Client: The target is a site-specific integrase from Pseudomonadota, possibly a single domain: MRSQRPNELGKSIERFFREYLPTLRGTSRHTIRNYRDALVLFLRFTSSQTAKAIEDLDLVDFTAKQVQDFLAFLEAERHNGVATRNARLAALHTFSRFLATEQPAYLAELQRVLVPTFLGT

The starting nanobody, numbered sequentially along its chain, is: QVQLVESGGGSVQAGGSLRLSCAASGSISGVVYMGWFRQAPGKEREGVAALFVLFGTKYYADSVKGRFTVSLDNAKNTVYLQMNSLKPEDTALYYCAATEEFPYDQLSADEYEYWGQGTQVTVSA

In silico complex, binder last:
């Protein structure tokens, strides 16, 4: 019988929203929902770019290149306000810091995601 | 607002199979988990199966593992519970539930916001 390995990206997203944001960060419900929306948008973008269904995405797909390409995508959509774009980047950076504490095999790539990519900072 | 409508309940002999359906409608874009719960007379409502909508991750109570399968048809916004090898102790009112929050326990009824009216499953010996 084959043993199925759990999807680590999906598990990490569950822990991030279930435990990390509300418990360790004390994050408001409004901010948690905004971060959820940002991650869903990023996953949809990455799914389109990689031709993988969202359920098939994993930690290897959460890369500095994908984050940079996502930011370029957001920039090309000129109707997003600066505050909305920065909130979406903040969500990805917060998730990347969370992942870095739990996934040492991916630490180098996650640190590259955190190199300054904020607009205007 | 999310509306949930269950169907597919009925009576079956032990060893039989049933398939429950739960059609979701309304403002469902924020739903992250859907699940099946059951309540037998005189007992507490208990989690049966749940599904993380984005990644398709499935959660089952130990009492139903290997016998029940939860699945989602995204095109129809419908969650199914395939129940095989049914036992008399599976007799209960089965509820569909959904939430826009990330539950700590995916099988805890307290963490689900939206509920259907329930569909009766009766398994005779």
């Amino acid at each position: 019988m084959r043993s199925q390995r759990p999807n680590e990206l999906g598990k990490s997203i569950e822990r991030f929203f279930r435990e990390y944001l509300p418990t360790l960060r004390g994050t408001s419900r409004h901010t948690i929902r905004n971060y959820r929306d940002a991650l869903v948008l990023f996953l949809r973008f990455t799914s389109s770019q990689t031709a993988k269904a969202i359920e098939d995405l994993d930690l290897v797909d959460f890369t500095a290149k994908q984050v940079q390409d996502f930011l370029a995508f957001l920039e090309a959509e000129r109707h997003n306000g600066v505050a909305t774009r920065n909130a979406r980047l903040a969500a990805l950076h917060t998730f990347s810091r969370f992942l870095a504490t739990e996934q040492p095999a991916y630490l180098a790539e996650l640190q590259r995601v955190l190199v300054p990519t904020f607009l205007g900072t | 607002q999310v509306q949930l409508v269950e169907s597919g309940g009925g009576s079956v002999q032990a060893g039989g199979s049933l398939r429950l359906s739960c059609a979701a409608s309304g403002s469902i874009s924020g739903v992250v988990y859907m699940g099946w719960f059951r309540q037998a007379p005189g007992k507490e409502r208990e989690g049966v199966a749940a599904l993380f909508v984005l990644f398709g991750t499935k959660y089952y109570a130990d009492s139903v593992k290997g016998r029940f399968t939860v699945s989602l048809d995204n095109a129809k916004n419908t969650v199914y519970l395939q129940m095989n090898s049914l036992k008399p102790e599976d007799t209960a009112l089965y509820y569909c539930a959904a939430t826009e929050e990330f539950p700590y326990d995916q099988l805890s009824a307290d963490e689900y916001e939206y509920w259907g009216q329930g569909t009766q499953v009766t398994v005779s010996a």

Consultant: Every structure and outcome here is a computed prediction, not an experimental measurement.

Client: What does F52R+F55Y+Y104D do to the nanobody?

Consultant: It scores far below the start, with no reliable pose. In CDR2, F52 normally rests on target G10 and E14, while F55 sits among target L9, I13, L43 and I54. CDR3's Y104 lies against target R18. Added polarity may spoil this packing, but the swaps can't be judged separately.

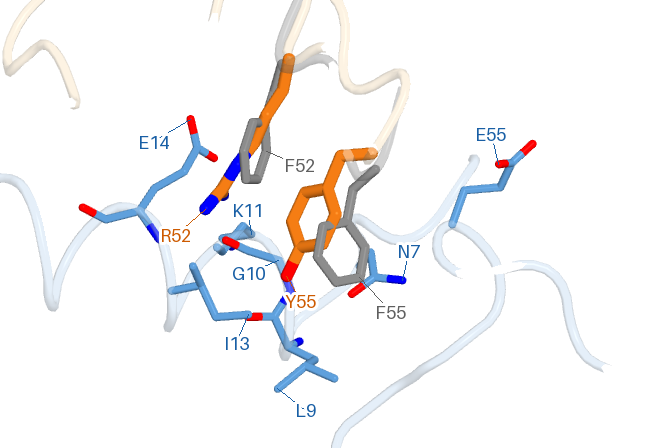
F55Y and F52R laid onto the starting pose near target G10, I13 and E14, with old side chains gray, new ones orange and target residues blue. Dashes in these pictures mark polar contacts in a single prediction; the description keeps to bonds found in a majority of the models.

Client: And F102R+Y104M, in CDR3?

Consultant: A large predicted loss, and the pose becomes uncertain. F102 packs against target I13, E14, F17 and R36. Arginine there would trade an aromatic ring for a positive charge beside R36, a plausible penalty.

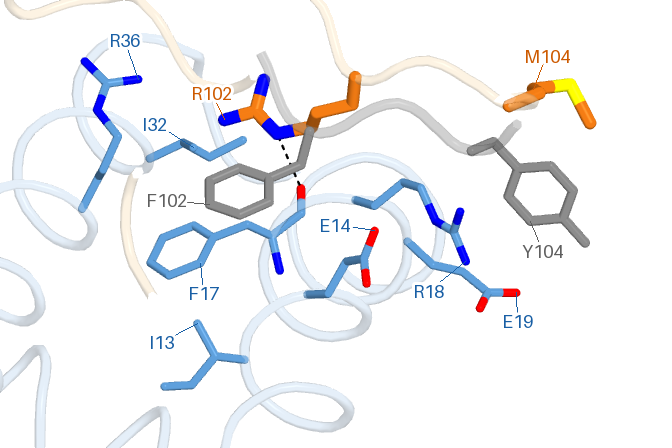
F102R and Y104M near target F17, R18 and R36.

Client: What about F52H+F102Y+Y104K?

Consultant: This variant is expected to hurt badly, and its placement is unresolved. The rings touching target G10, F17 and R18 all change at once, so the responsible swap is unclear.

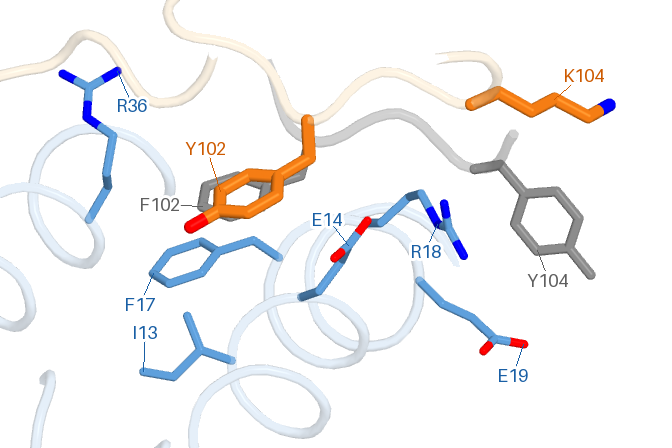
F102Y and Y104K near target E14, F17 and R18.

Client: How does L54R+F55I+E101D fare?

Consultant: Far below the start, without a dependable pose. L54 in CDR2 touches target V40, and E101 in CDR3 forms salt bridges with target R29 and R33. Charging the leucine's position, shrinking F55 or shortening the acid's reach could each be costly.

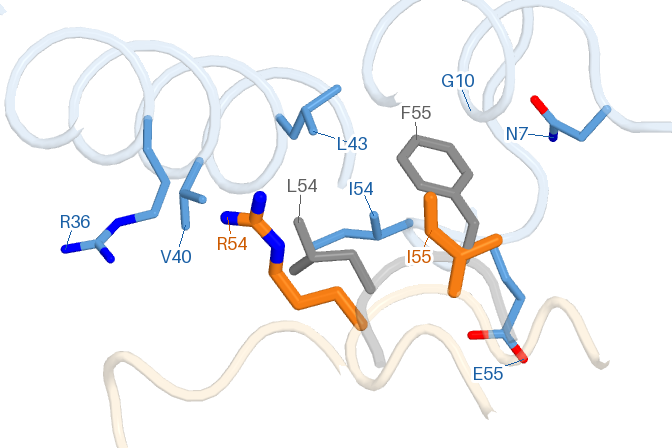
F55I and L54R laid onto the starting pose near target V40, L43 and I54.

Client: Y33K+F52I?

Consultant: The predicted loss is large, with no settled pose. Y33 in CDR1 hydrogen-bonds to target E14 and packs against it, as F52 packs nearby. Lysine could in principle pair with E14, but apparently that doesn't make up for removing both rings.

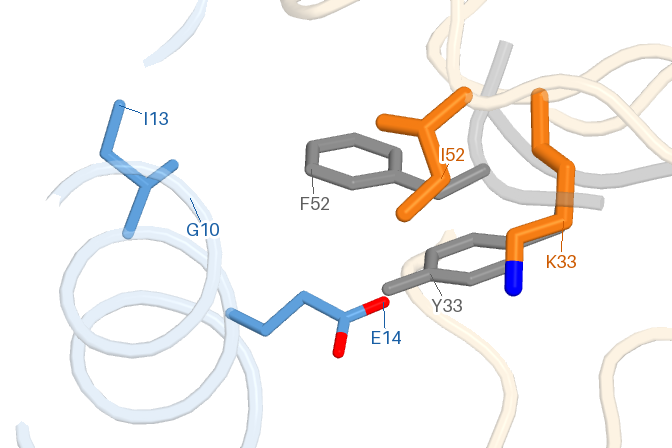
F52I and Y33K near target G10, I13 and E14.

Client: What happens with E100D+Y104H?

Consultant: It scores above the start and becomes the parent sequence. CDR3 position 100 keeps its backbone hydrogen bond to target R36, while H104 only grazes R18, where tyrosine packed. These contacts don't explain the gain.

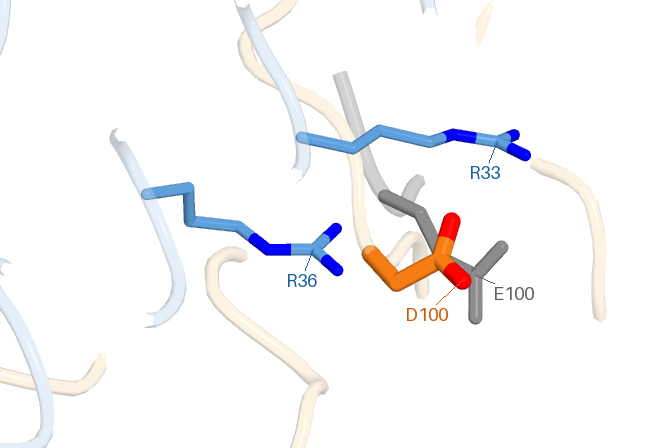
E100D near target R33 and R36.

Client: On that parent, S29G+Y33R+Y59V?

Consultant: A large predicted loss, leaving the pose in doubt. In the parent, CDR1's S29 makes a backbone hydrogen bond to target R44, and both Y33 and CDR2's Y59 hydrogen-bond to target E14. Removing both tyrosines probably leaves that glutamate poorly held.

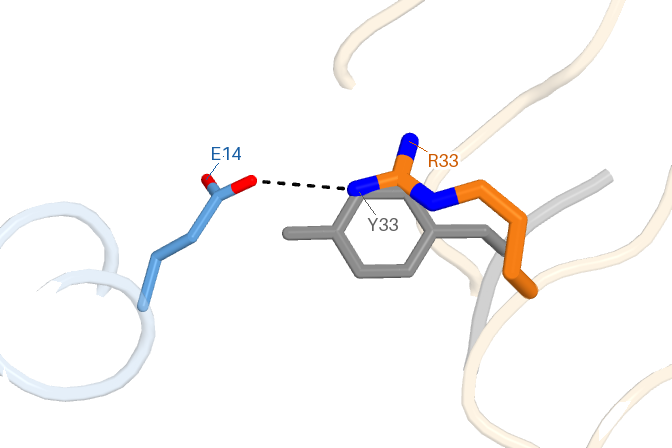
Y33R beside target E14.

Client: And F102Y+H104K+Q106L, all in CDR3?

Consultant: This is expected to help, and it is the new parent sequence. The loop's contacts shift toward target R18. Y102 gives up I13 and E14, keeps F17 and R36, and adds R18. K104 and P103 gain backbone hydrogen bonds to R18, and L106 packs against it where glutamine only brushed it. Elsewhere, L54 gains packing on target L43, and Y59 on E14. The closer hold on R18 may explain the gain. Y102 and K104 also appeared in the earlier loss with F52H, which casts suspicion on that histidine.

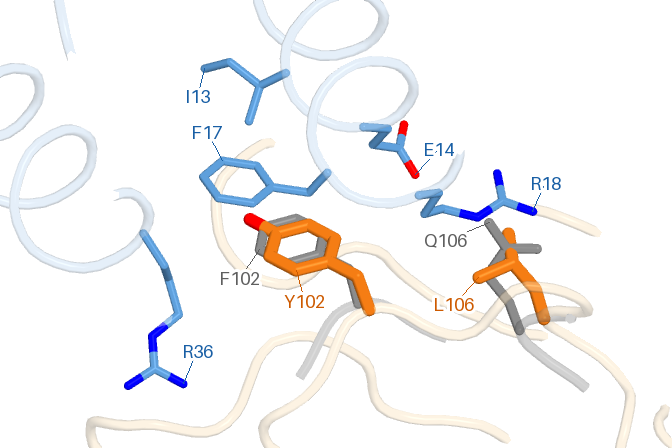
F102Y and Q106L near target F17, R18 and R36.

Client: What does I28T+D100E do?

Consultant: It scores level with the parent sequence, which stays. Position 28 in CDR1 has no lasting target contact either way. Either acid at 100 bonds to target R36 through the backbone, so side-chain length seems unimportant here.

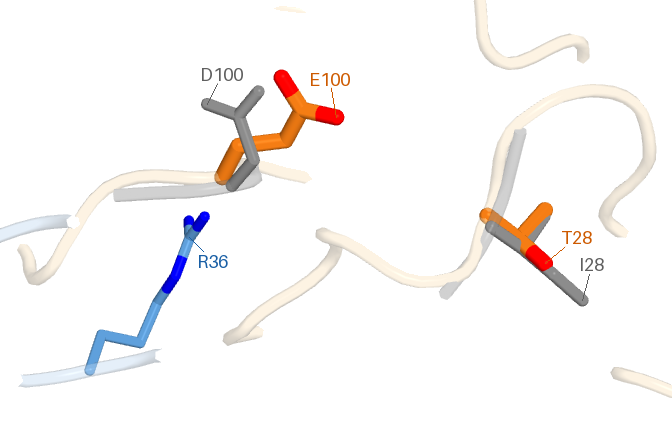
D100E and I28T, with target R36.

Client: And I28T+F52D+D100E?

Consultant: A large predicted loss, with no trustworthy pose. The other two swaps were neutral together, so this isolates F52D. It replaces a ring covering target G10 and E14 with a short acid, likely both losing packing and repelling E14.

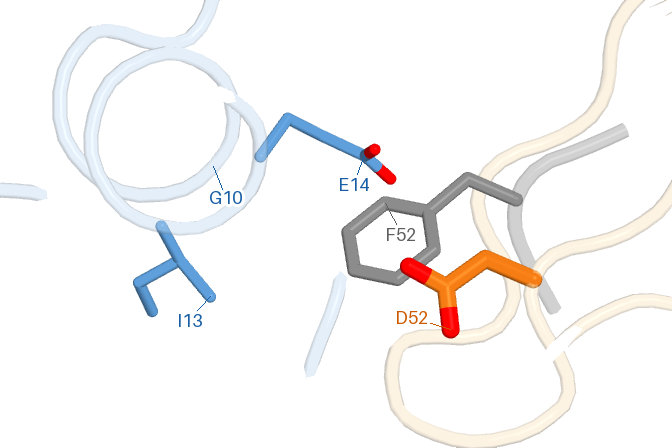
F52D near target G10, I13 and E14.

Client: L54R+Y102E?

Consultant: It falls far below the parent sequence and can't be placed confidently. L54 now touches target L43 and I54, while Y102 lies on F17, R18 and R36. Both swaps put charge against hydrophobic residues, which the nearby arginines apparently don't offset for glutamate.

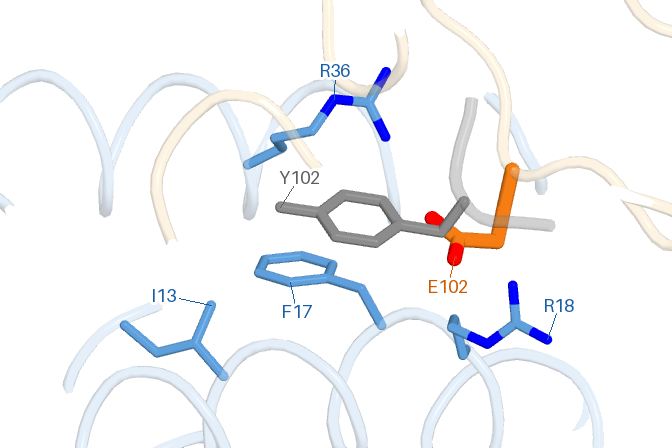
Y102E near target F17, R18 and R36.

Client: How about G56L+T57S+D110E?

Consultant: A predicted gain, and all three swaps join the parent sequence. In CDR2, L56 packs against target E55, where glycine had no steady contact. S57 still brushes E14 but no longer K11, and CDR3's E110 makes no regular contact. The leucine's extra surface is a plausible cause, though it isn't isolated.

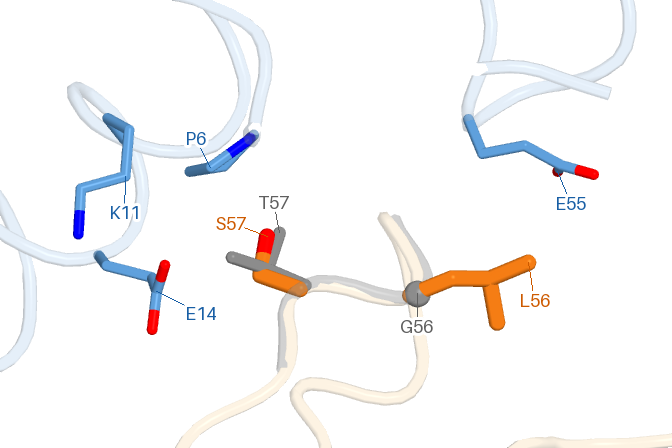
T57S and G56L near target K11, E14 and E55.

Client: L54M+K58Y+Y102P?

Consultant: This is expected to hurt greatly. M54 keeps target I54 and adds V40, and Y58 in CDR2 newly reaches target Q4. P102, however, retains F17 and loses R18. Losing the ring and constraining the CDR3 backbone may outweigh the added contacts.

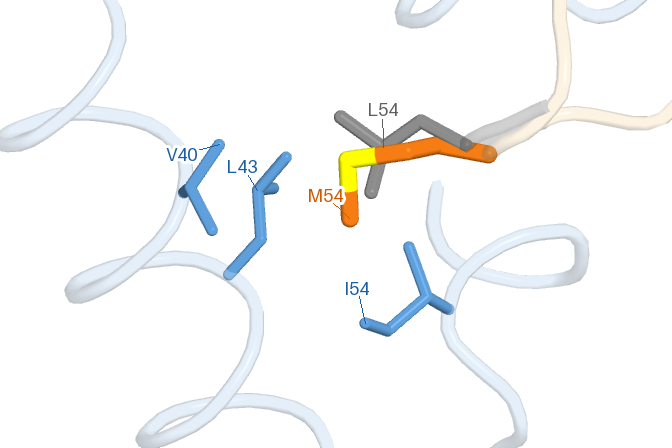
L54M near target V40, L43 and I54.

Client: What about F52H+Y59H+L106Y?

Consultant: It scores far below the parent sequence. Y106 keeps the packing on target R18 and adds hydrogen bonds to E14 and R18, and Y102 picks up E14. But H52 loses G10 and hardly reaches E14, H59 loses its hold on E14, and F55 leaves target E55. The CDR3 gains apparently can't replace that CDR2 grip.

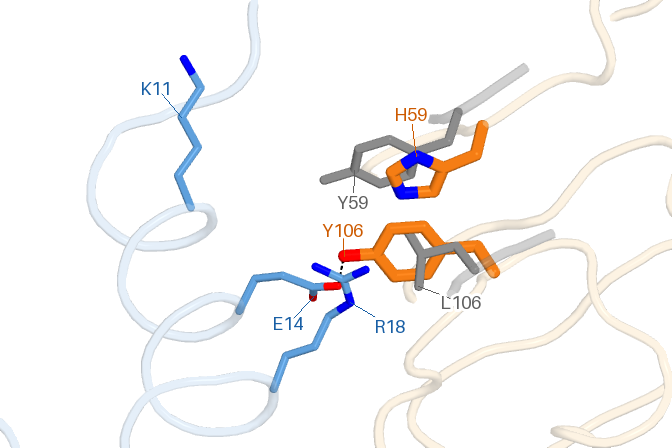
L106Y and Y59H near target K11, E14 and R18.

Client: And S57T+D100E+L106I?

Consultant: No real change is predicted, so the parent sequence stays. T57 touches target P6 instead of brushing E14, and CDR1's V32 packs against R36. E100 keeps the backbone bond to R36 and I106 still covers R18, so these conservative swaps seem to preserve what matters.

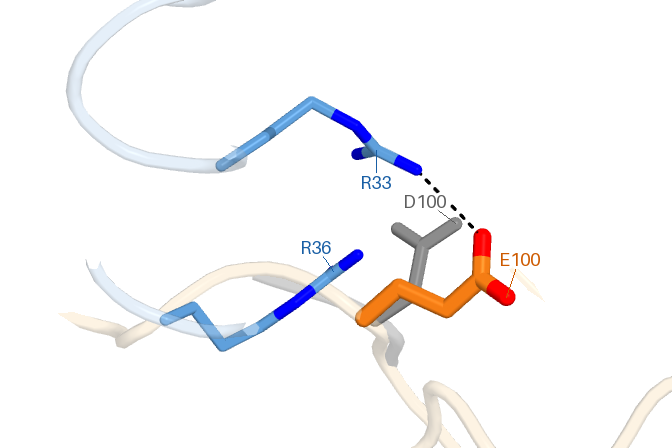
D100E near target R33 and R36.

Client: V32W+F55L+Y59F?

Consultant: The predicted loss is large, and no pose is convincing. Tryptophan adds bulk where V32 only skims target R36, and F59 lacks the hydroxyl that bonds to E14. Leucine at 55 stays hydrophobic but may underfill the site by target I13 and L43. Any of these could contribute.

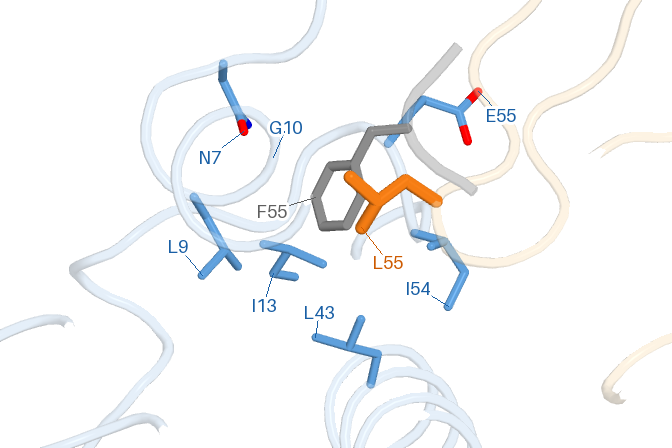
F55L among target L9, I13, L43 and I54.

Client: What does V31T+T99V+L107F do?

Consultant: It scores above the parent sequence and replaces it. Neither position 31 in CDR1 nor 99 and 107 in CDR3 touches the target consistently, before or after. Contacts don't explain the gain, and an effect on loop shape is only a guess.

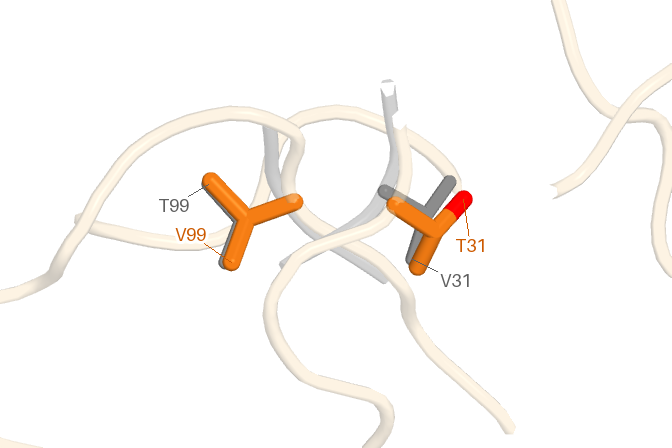
V31T and T99V, with no target residue close enough to draw.

Client: And F55N+Y59R+P103W?

Consultant: A large predicted loss, without a credible pose, so the parent sequence stands. Asparagine puts a small polar group in F55's hydrophobic site. Y59R removes a tyrosine now hydrogen-bonded to target K11 and E14, and P103W may reshape the backbone that bonds to R18.

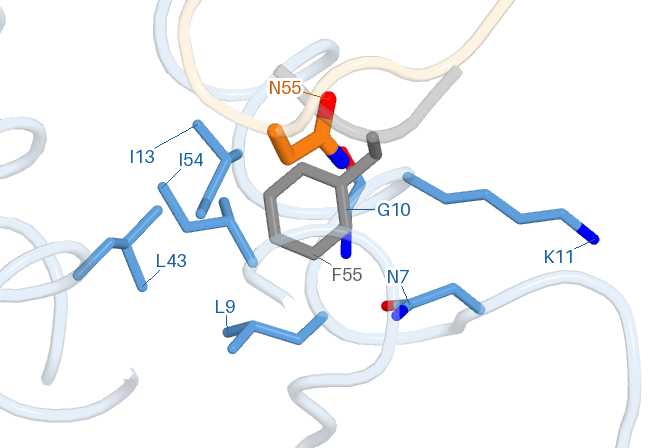
F55N among target L9, I13, L43 and I54.

Client: Which design is best overall?

Consultant: The one carrying V31T+G56L+T57S+T99V+E100D+F102Y+Y104K+Q106L+L107F+D110E. It scores far above the start, with a confidently predicted interface.

Its sequence is: QVQLVESGGGSVQAGGSLRLSCAASGSISGTVYMGWFRQAPGKEREGVAALFVLFLSKYYADSVKGRFTVSLDNAKNTVYLQMNSLKPEDTALYYCAAVDEYPKDLFSAEEYEYWGQGTQVTVSA

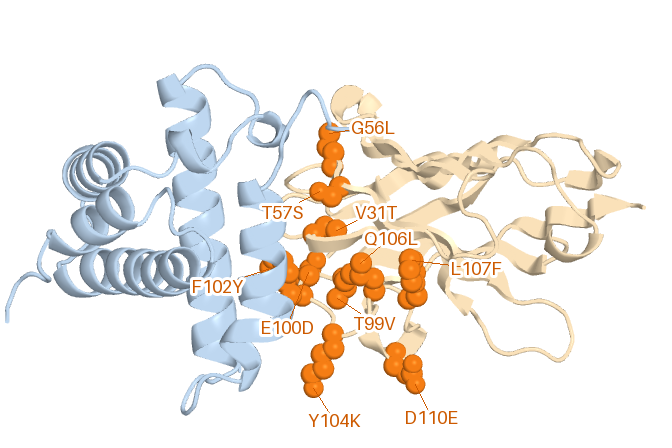
The final complex, with the target pale blue, the binder pale orange and side chains that differ from the start as orange spheres.

Client: What does this target want from a binder?

Consultant: The predictions favor a hydrophobic CDR2. F55 fills the site formed by target L9, I13, L43 and I54, with L54 alongside and L56 against target E55. F52 covers target G10 and E14, while the tyrosines at binder 33 and 59 pack against E14 and hydrogen-bond to it.

In CDR3, they favor an aromatic residue at 102 against target F17, leucine or isoleucine at 106 against R18, and backbone hydrogen bonds from P103 and K104 to R18. E101 pairs with target R29 and R33, and either acid suits position 100, whose backbone binds R36.

Avoid an acid at 52, the one loss traced to a single swap. Every variant that replaces Y33, F52, L54, F55 or Y59, or removes the ring at 102, also scores far lower, though always with other swaps present. The predictions favor keeping that aromatic and hydrophobic core and varying the positions around it.